Scientist: A tyrosine on one of the target's strands touches two of the nanobody's loops at once, so let's start from that site. The target is a zeta toxin family protein from Bacillus atrophaeus, possibly just one domain of it.

Target sequence: MPKYYTGFKIKSKGYFVTLIIVDVPIEIAKERNKVRYMKTGRMVPESILMKTHQAIPSSYLALKDYVDEYYLYDTRNGKPVLIAEKNQENGEIIHESELLEEFLKKMN

Starting nanobody: QVQLQESGGGLVQPGGSLRLSCAASGDISGILLAGWYRQSPGKQRELVATIRITGRTYHVYSVKGRFTISRENAKNAWYLQMNSLKPEDTGVYYCHALDADFEESWGQGTQVTVSS

Computed backbone of the complex, before any changes:
Amino acid sequence: MPKYYTGFKIKSKGYFVTLIIVDVPIEIAKERNKVRYMKTGRMVPESILMKTHQAIPSSYLALKDYVDEYYLYDTRNGKPVLIAEKNQENGEIIHESELLEEFLKKMN
Amino acid sequence: QVQLQESGGGLVQPGGSLRLSCAASGDISGILLAGWYRQSPGKQRELVATIRITGRTYHVYSVKGRFTISRENAKNAWYLQMNSLKPEDTGVYYCHALDADFEESWGQGTQVTVSS
Repeated sequence: MPKYYTGFKIKSKGYFVTLIIVDVPIEIAKERNKVRYMKTGRMVPESILMKTHQAIPSSYLALKDYVDEYYLYDTRNGKPVLIAEKNQENGEIIHESELLEEFLKKMN
Repeated sequence: QVQLQESGGGLVQPGGSLRLSCAASGDISGILLAGWYRQSPGKQRELVATIRITGRTYHVYSVKGRFTISRENAKNAWYLQMNSLKPEDTGVYYCHALDADFEESWGQGTQVTVSS
């Protein structure tokens, strides 16, 4: 049950929307899919994994301006690295411009 | 997947205070979003507060100014300090975590009852 996109919460009375995006290089995503199959017997076909992985940056771009906050993480090394965020106090902040470029390149 | 256990619930008079604790079975430094939800009989489970790995918090309007979520990575725990409790706050409180693998975990719940 891997999800490479959104934690989505509706705020009470006039919804507050948090978008959480998690990214890894595709090779790591394939390895994690294989490990999950060995543990649970559930595997996403590789063609679906590739399509999902390539669609995440488009979803991020389409949604980021319509949510109250977002957090985009890279988790390739098992520890989250915050690539970019939007929060109510500071607006959009890019923390890791090279990782963001790498992430966005996946949609092409 | 982390296992979560709530504690600190109980019976309290209106205006009183309680502190809920969520103990995690392991390291929480990779938990992207930690939170508290509550459920009253006959109602849907609703968000109360969240805290991000960055430390930034969000509290729903009905509890803002009365409740404070906090997080202690060194103790593998997060907390909900509940002050100025009202009968409307009565319910089962659940802790929730979203980890770096995008897996969600829930505690079993702790009862909070606010009654005169």

Colleague: That is target Tyr73, numbering sequentially along each chain. Together with target Pro80, it meets binder Leu32 in CDR1 and Ile53 in CDR2. None of these binders has been made or tested, so all structures and outcomes are computed.

Scientist: What happens with p.Leu98Ile? Binder Leu98, in CDR3, only grazes target Ile20.

Colleague: It is predicted to weaken binding. Ile98 has no stable target contact, although binder Glu103 gains a salt bridge to target Lys3. Branching closer to the backbone may suit this spot less well.

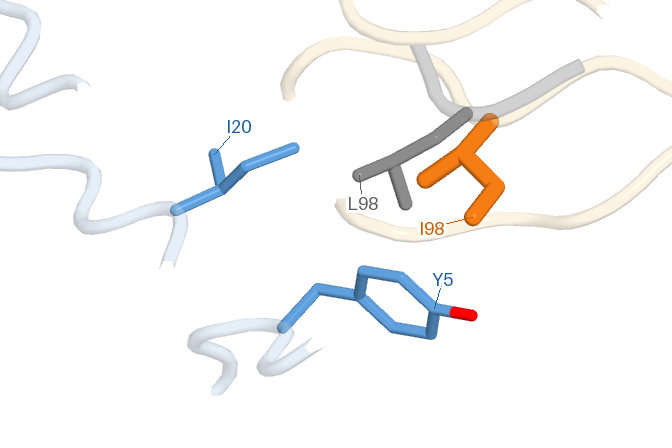
The p.Leu98Ile edit near target Tyr5 and Ile20, with the old side chain gray, the new one orange and target residues blue. Throughout, dashed lines are the polar contacts of just the one model drawn; a bond that most other predictions lack is treated as absent in the text.

Scientist: In CDR2, binder Arg56 rests against target Asn87. What about p.Arg56Glu?

Colleague: The calculation strongly disfavors it, and the mutant has no reliable placement on the target. Target Glu69, Glu85 and Glu89 lie nearby, so reversing the charge probably brings repulsion.

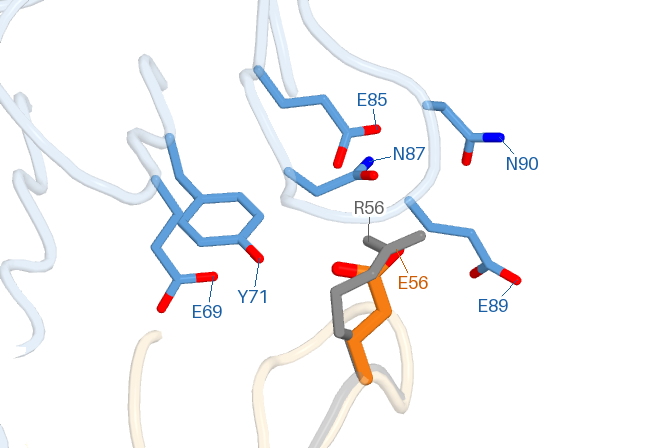
The p.Arg56Glu edit, overlaid on the parent's pose, with target Glu69, Glu85, Asn87 and Glu89.

Scientist: Binder Tyr58, in the same loop, lies against target Phe16. How does p.Tyr58Asp fare?

Colleague: The modelled interface deteriorates sharply, leaving no trustworthy pose. A short, charged aspartate is presumably a poor substitute for a broad ring beside a nonpolar phenylalanine.

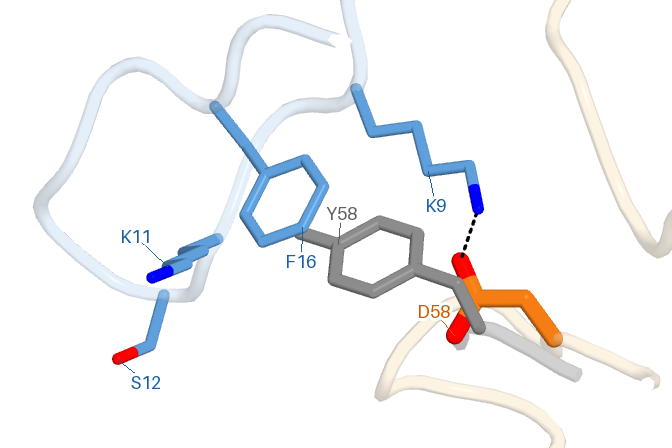
The p.Tyr58Asp edit with target Lys9, Lys11, Ser12 and Phe16.

Scientist: And p.Gly30Leu, in CDR1, where the binder's glycine just brushes target Pro80?

Colleague: It is predicted to be harmless, with no real gain. Leu30 skims target Gly78, Lys79 and Pro80, while binder Arg52 loses its hydrogen bond to target Tyr71. The leucine probably buries too little surface to matter, and the parent sequence, our best so far, stays unchanged.

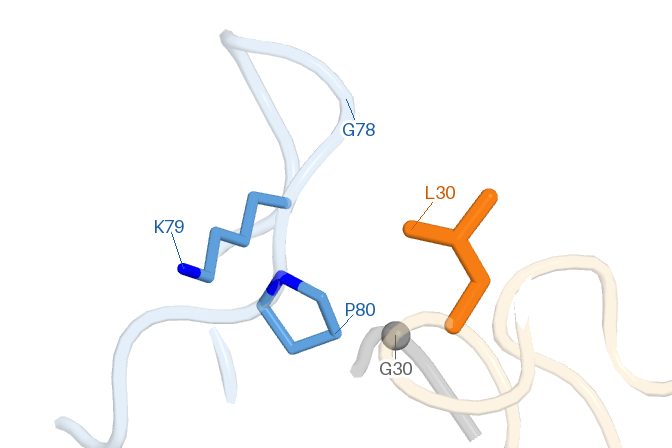
The p.Gly30Leu edit beside target Gly78, Lys79 and Pro80.

Scientist: Binder Leu33, also in CDR1, sits against target Ile20. What does p.Leu33Gly do?

Colleague: It is predicted to weaken binding greatly, and the binder's position becomes uncertain. Glycine removes the hydrophobic side chain and makes the backbone more flexible, and either effect could be responsible.

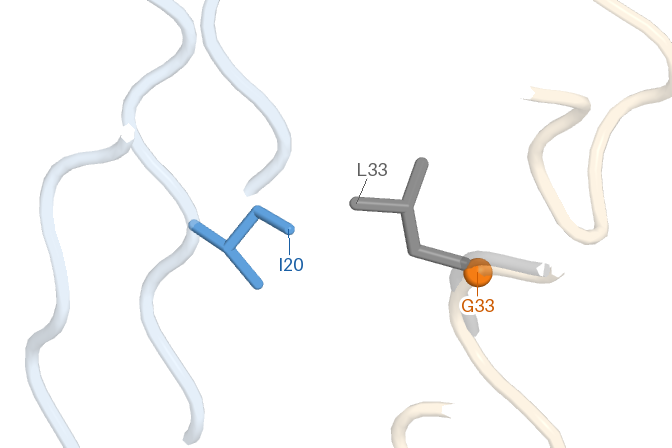
The p.Leu33Gly edit with target Ile20.

Scientist: Binder Arg52, in CDR2, forms a salt bridge with target Glu69, and both leans on and hydrogen-bonds to target Tyr71. What comes of p.Arg52Glu?

Colleague: That edit is predicted to be very harmful. No dependable pose emerges, plausibly because it sets a negative charge opposite Glu69.

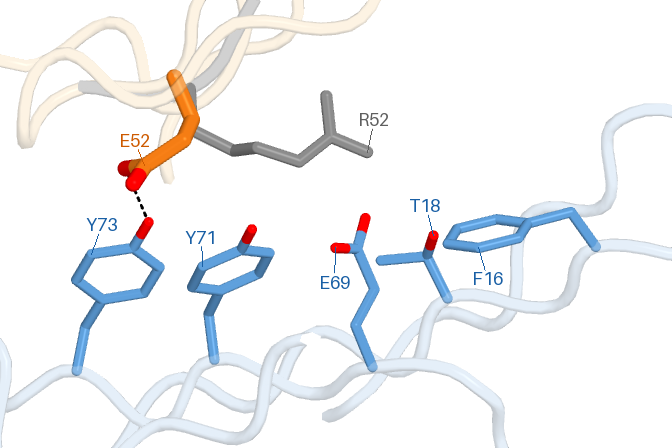
The p.Arg52Glu edit with target Glu69, Tyr71 and Tyr73.

Scientist: Binder Ala100, in CDR3, makes faint contact with target Val22, Thr75 and Pro80. How about p.Ala100Asn?

Colleague: The modelled interaction is essentially unchanged. Asn100 settles against Thr75 and hydrogen-bonds to the backbone of target Gly78, but binder Arg52 loses its hydrogen bond to Tyr71. Gain and loss may cancel, and the edit is not kept.

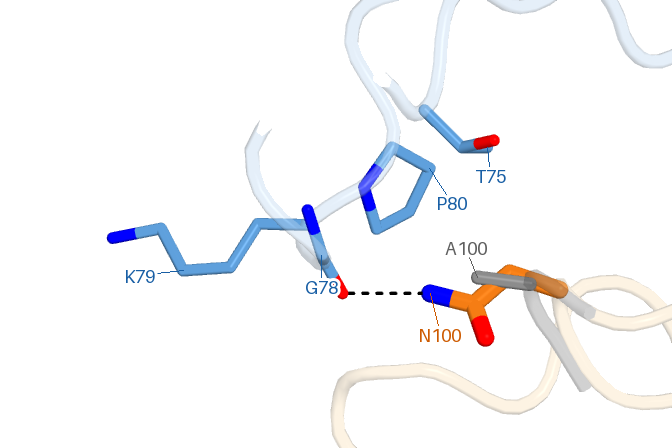
The p.Ala100Asn edit with target Thr75, Gly78, Lys79 and Pro80.

Scientist: Further along CDR3, binder Phe102 touches target Lys3, Ile20 and Val22. What is the prediction for p.Phe102Leu?

Colleague: The modelled interface improves, so this mutant becomes the parent sequence. Leu102 keeps only the contact with Val22, which means the contacts alone don't explain the gain. A smaller, more flexible hydrophobic side chain may simply fit more easily than a rigid ring.

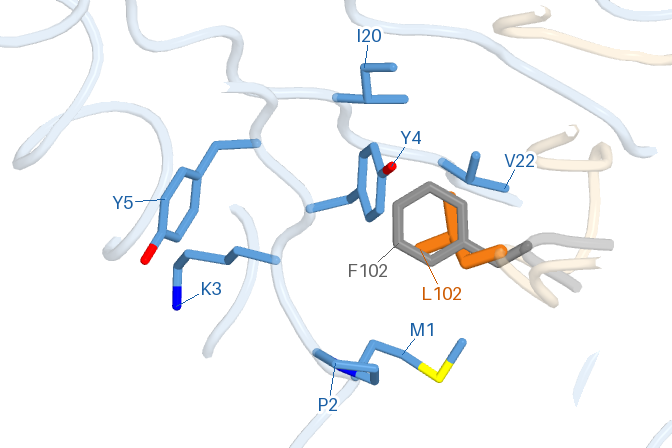
The p.Phe102Leu edit with target Lys3, Tyr5, Ile20 and Val22.

Scientist: With Leu102 in place, binder Leu98 sits snugly against target Ile20. What does p.Leu98Trp give?

Colleague: The modelled interaction gets weaker. Trp98 still meets Ile20, but the binder shifts on the target, which suggests that the bulky indole needs more room than the parent's pose offers.

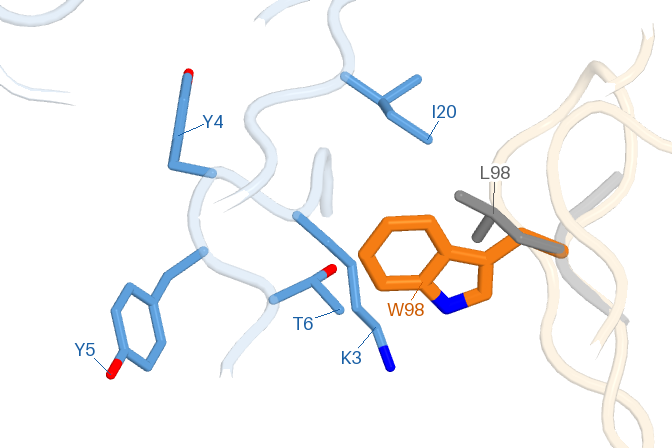
The p.Leu98Trp edit with target Tyr5, Thr6 and Ile20.

Scientist: And p.Leu98Phe, replacing the same leucine against Ile20?

Colleague: It is disfavored by the calculation. Phe98 keeps Ile20 and also reaches target Lys9, so lost contact is not the explanation. Isoleucine, tryptophan and phenylalanine are all hydrophobic, so leucine's particular shape seems to matter here.

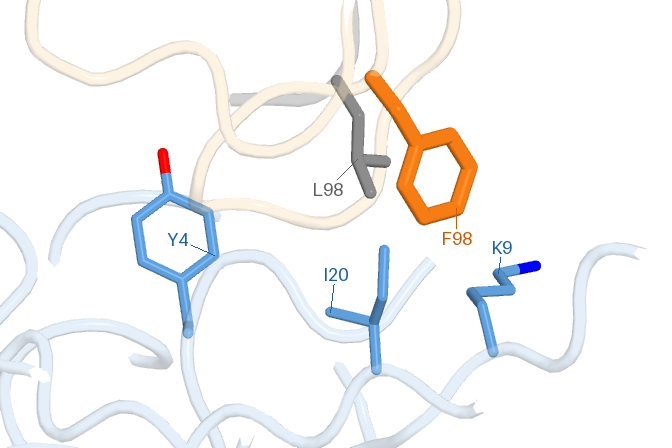
The p.Leu98Phe edit with target Tyr4, Lys9 and Ile20.

Scientist: What about p.Arg52Thr? The binder's arginine still has its salt bridge to target Glu69 and its contacts with Tyr71.

Colleague: Predicted binding stays about level, and the parent sequence keeps Arg52. Thr52 lies against Tyr71 without the salt bridge or hydrogen bond. Meanwhile, binder Arg56 picks up contact with Tyr71 and a salt bridge to target Glu85, which may compensate. So position 52 apparently need not be positive, even though glutamate fares badly there.

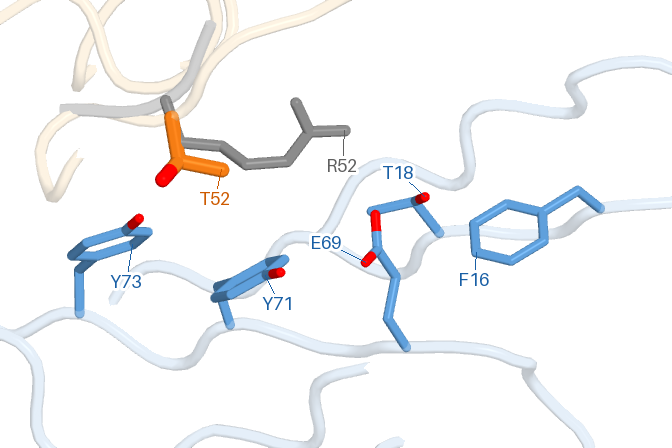
The p.Arg52Thr edit with target Thr18, Glu69 and Tyr71.

Scientist: Binder Leu32 nestles against target Tyr73 and Pro80. How does p.Leu32Tyr do?

Colleague: A large weakening of binding is predicted, with no convincing pose. The ring may be too bulky for that space, or its hydroxyl may be buried without a partner.

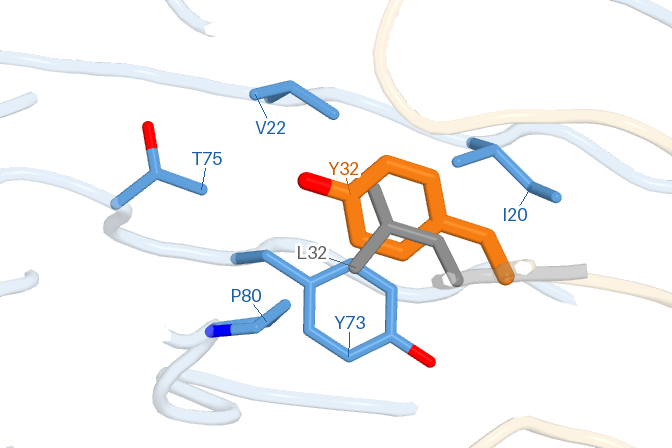
The p.Leu32Tyr edit with target Val22, Tyr73, Thr75 and Pro80.

Scientist: Suppose that leucine beside Tyr73 and Pro80 becomes lysine, with p.Leu32Lys?

Colleague: This is heavily disfavored by the calculation, and the binder cannot be placed with any certainty. Lysine is flexible, but burying its charge among mostly nonpolar neighbors is likely to be costly.

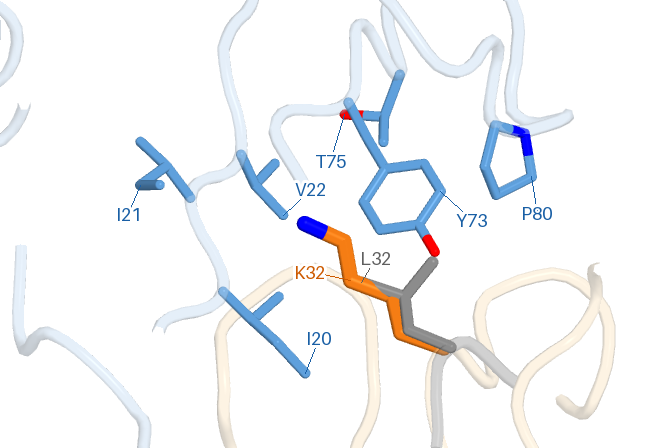
The p.Leu32Lys edit, overlaid on the parent's pose, with target Ile20, Val22, Tyr73 and Pro80.

Scientist: And p.Leu32Phe, at that same contact with Tyr73 and Pro80?

Colleague: The modelled interaction gets much weaker, again without a credible pose. Phenylalanine has no hydroxyl, so that group alone is unlikely to explain the tyrosine result. Taken together, these mutants suggest a tight space suited to a compact, nonpolar side chain.

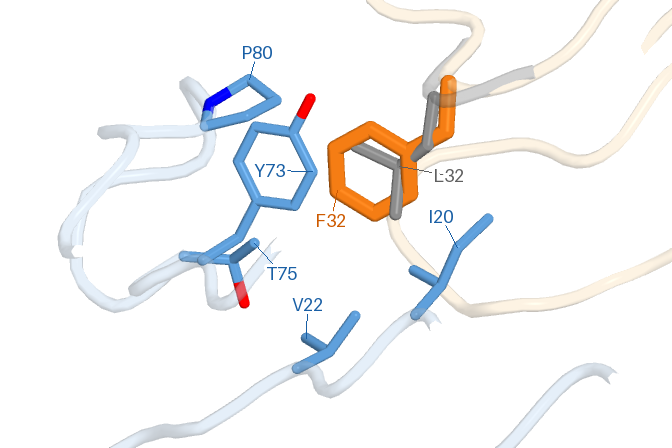
The p.Leu32Phe edit with target Ile20, Val22, Tyr73 and Pro80.

Scientist: Back in CDR2, what does p.Arg52Trp do in place of the arginine that engages target Glu69 and Tyr71?

Colleague: The modelled interface deteriorates badly. Trp52 touches target Thr18, Ile20 and Tyr71, and binder Arg56 gains a hydrogen bond to Tyr71, but the whole binder moves. Its Leu33 leaves Ile20, its Tyr58 leaves Phe16, and its Arg56 loses a salt bridge to target Glu89. Since threonine is tolerated, bulk that disrupts the neighbors is a likelier cause than the missing charge.

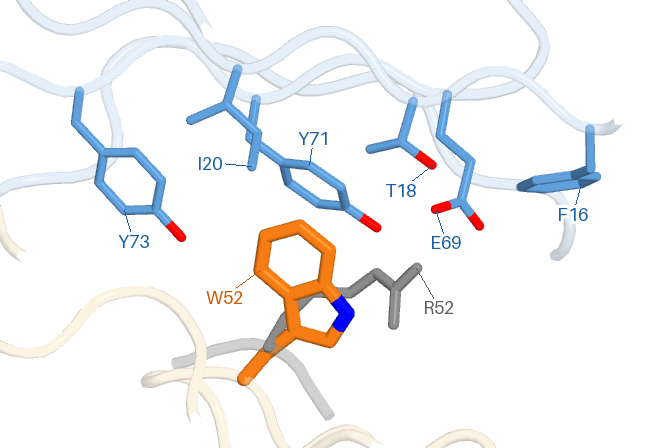
The p.Arg52Trp edit with target Thr18, Ile20, Glu69 and Tyr71.

Scientist: In the parent sequence, Arg56 has that salt bridge to target Glu89 as well as its contact with Asn87. What about p.Arg56Ser?

Colleague: It is predicted to be highly harmful. Ser56 only grazes target Tyr71, and binder Leu98 loses its hold on Ile20. Serine is neutral, so repulsion is probably not the whole story for glutamate here. The arginine's reach and positive charge both seem useful.

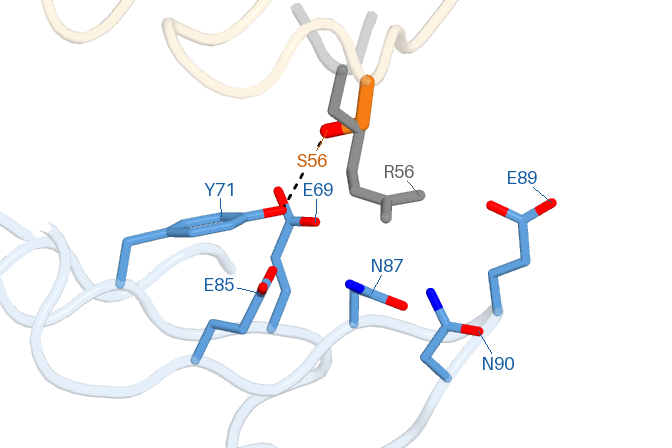
The p.Arg56Ser edit with target Tyr71, Glu85, Asn87 and Glu89.

Scientist: Binder Tyr58 still rests on target Phe16. How does p.Tyr58Phe turn out?

Colleague: It is predicted to strengthen binding, and it is carried forward. The pose shifts, and Phe58 touches target Ile10 as well as Phe16. Binder Leu33 gains target Phe8, while the framework residues Leu47 and Val60 meet target Ile10 and Ser12, respectively. Dropping the hydroxyl probably lets the ring settle into a nonpolar patch, which also fits the poor result with aspartate.

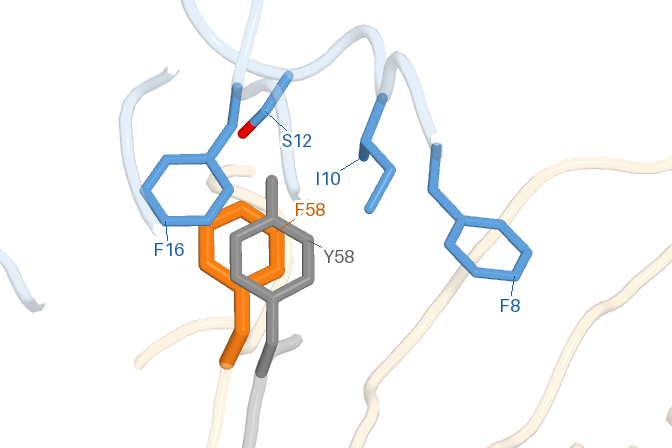
The p.Tyr58Phe edit with target Phe8, Ile10, Ser12 and Phe16.

Scientist: Which design comes out best overall?

Colleague: The one carrying p.Phe102Leu and p.Tyr58Phe. It is predicted to bind far better than the starting nanobody, although confidence in its modelled interface is only moderate.

Final nanobody: QVQLQESGGGLVQPGGSLRLSCAASGDISGILLAGWYRQSPGKQRELVATIRITGRTFHVYSVKGRFTISRENAKNAWYLQMNSLKPEDTGVYYCHALDADLEESWGQGTQVTVSS

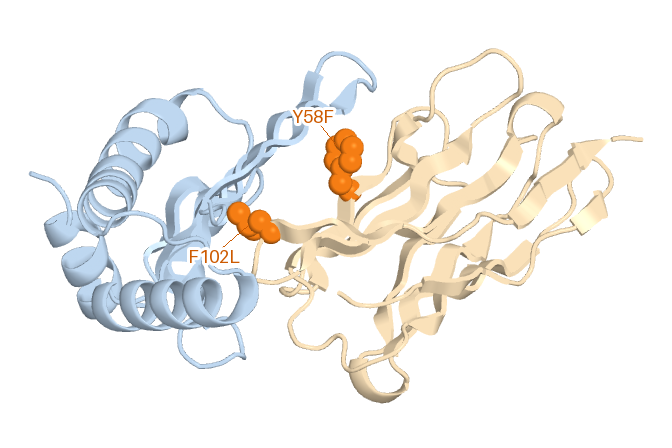
The final complex, with the target pale blue, the binder pale orange and the side chains that differ from the start as orange spheres.

Scientist: So what does this target want from a binder?

Colleague: The predictions favor well-fitted hydrophobic side chains across its strands. Binder Leu32 and Ile53 cover target Tyr73 and Pro80, though position 53 is never varied. Binder Leu33 and Leu98 cover target Phe8 and Ile20, and Leu102, preferred over phenylalanine, lies along target Val22 and the stretch from Lys3 to Thr6. Binder position 58 does best with a plain aromatic ring against target Ile10 and Phe16. The framework joins in nearby, including a backbone hydrogen bond between binder Tyr61 and target Ser12.

On the acidic side, the calculations favor a long, positive side chain at binder position 56, reaching target Asn87 and Glu89. Position 52 accepts arginine or threonine against target Tyr71, and the edits at 30 and 100 make little difference. The predictions argue against acidic residues at 52, 56 or 58, rings at 32 or 98, lysine at 32, isoleucine at 98, tryptophan at 52, and cutting back the side chains at 33 or 56.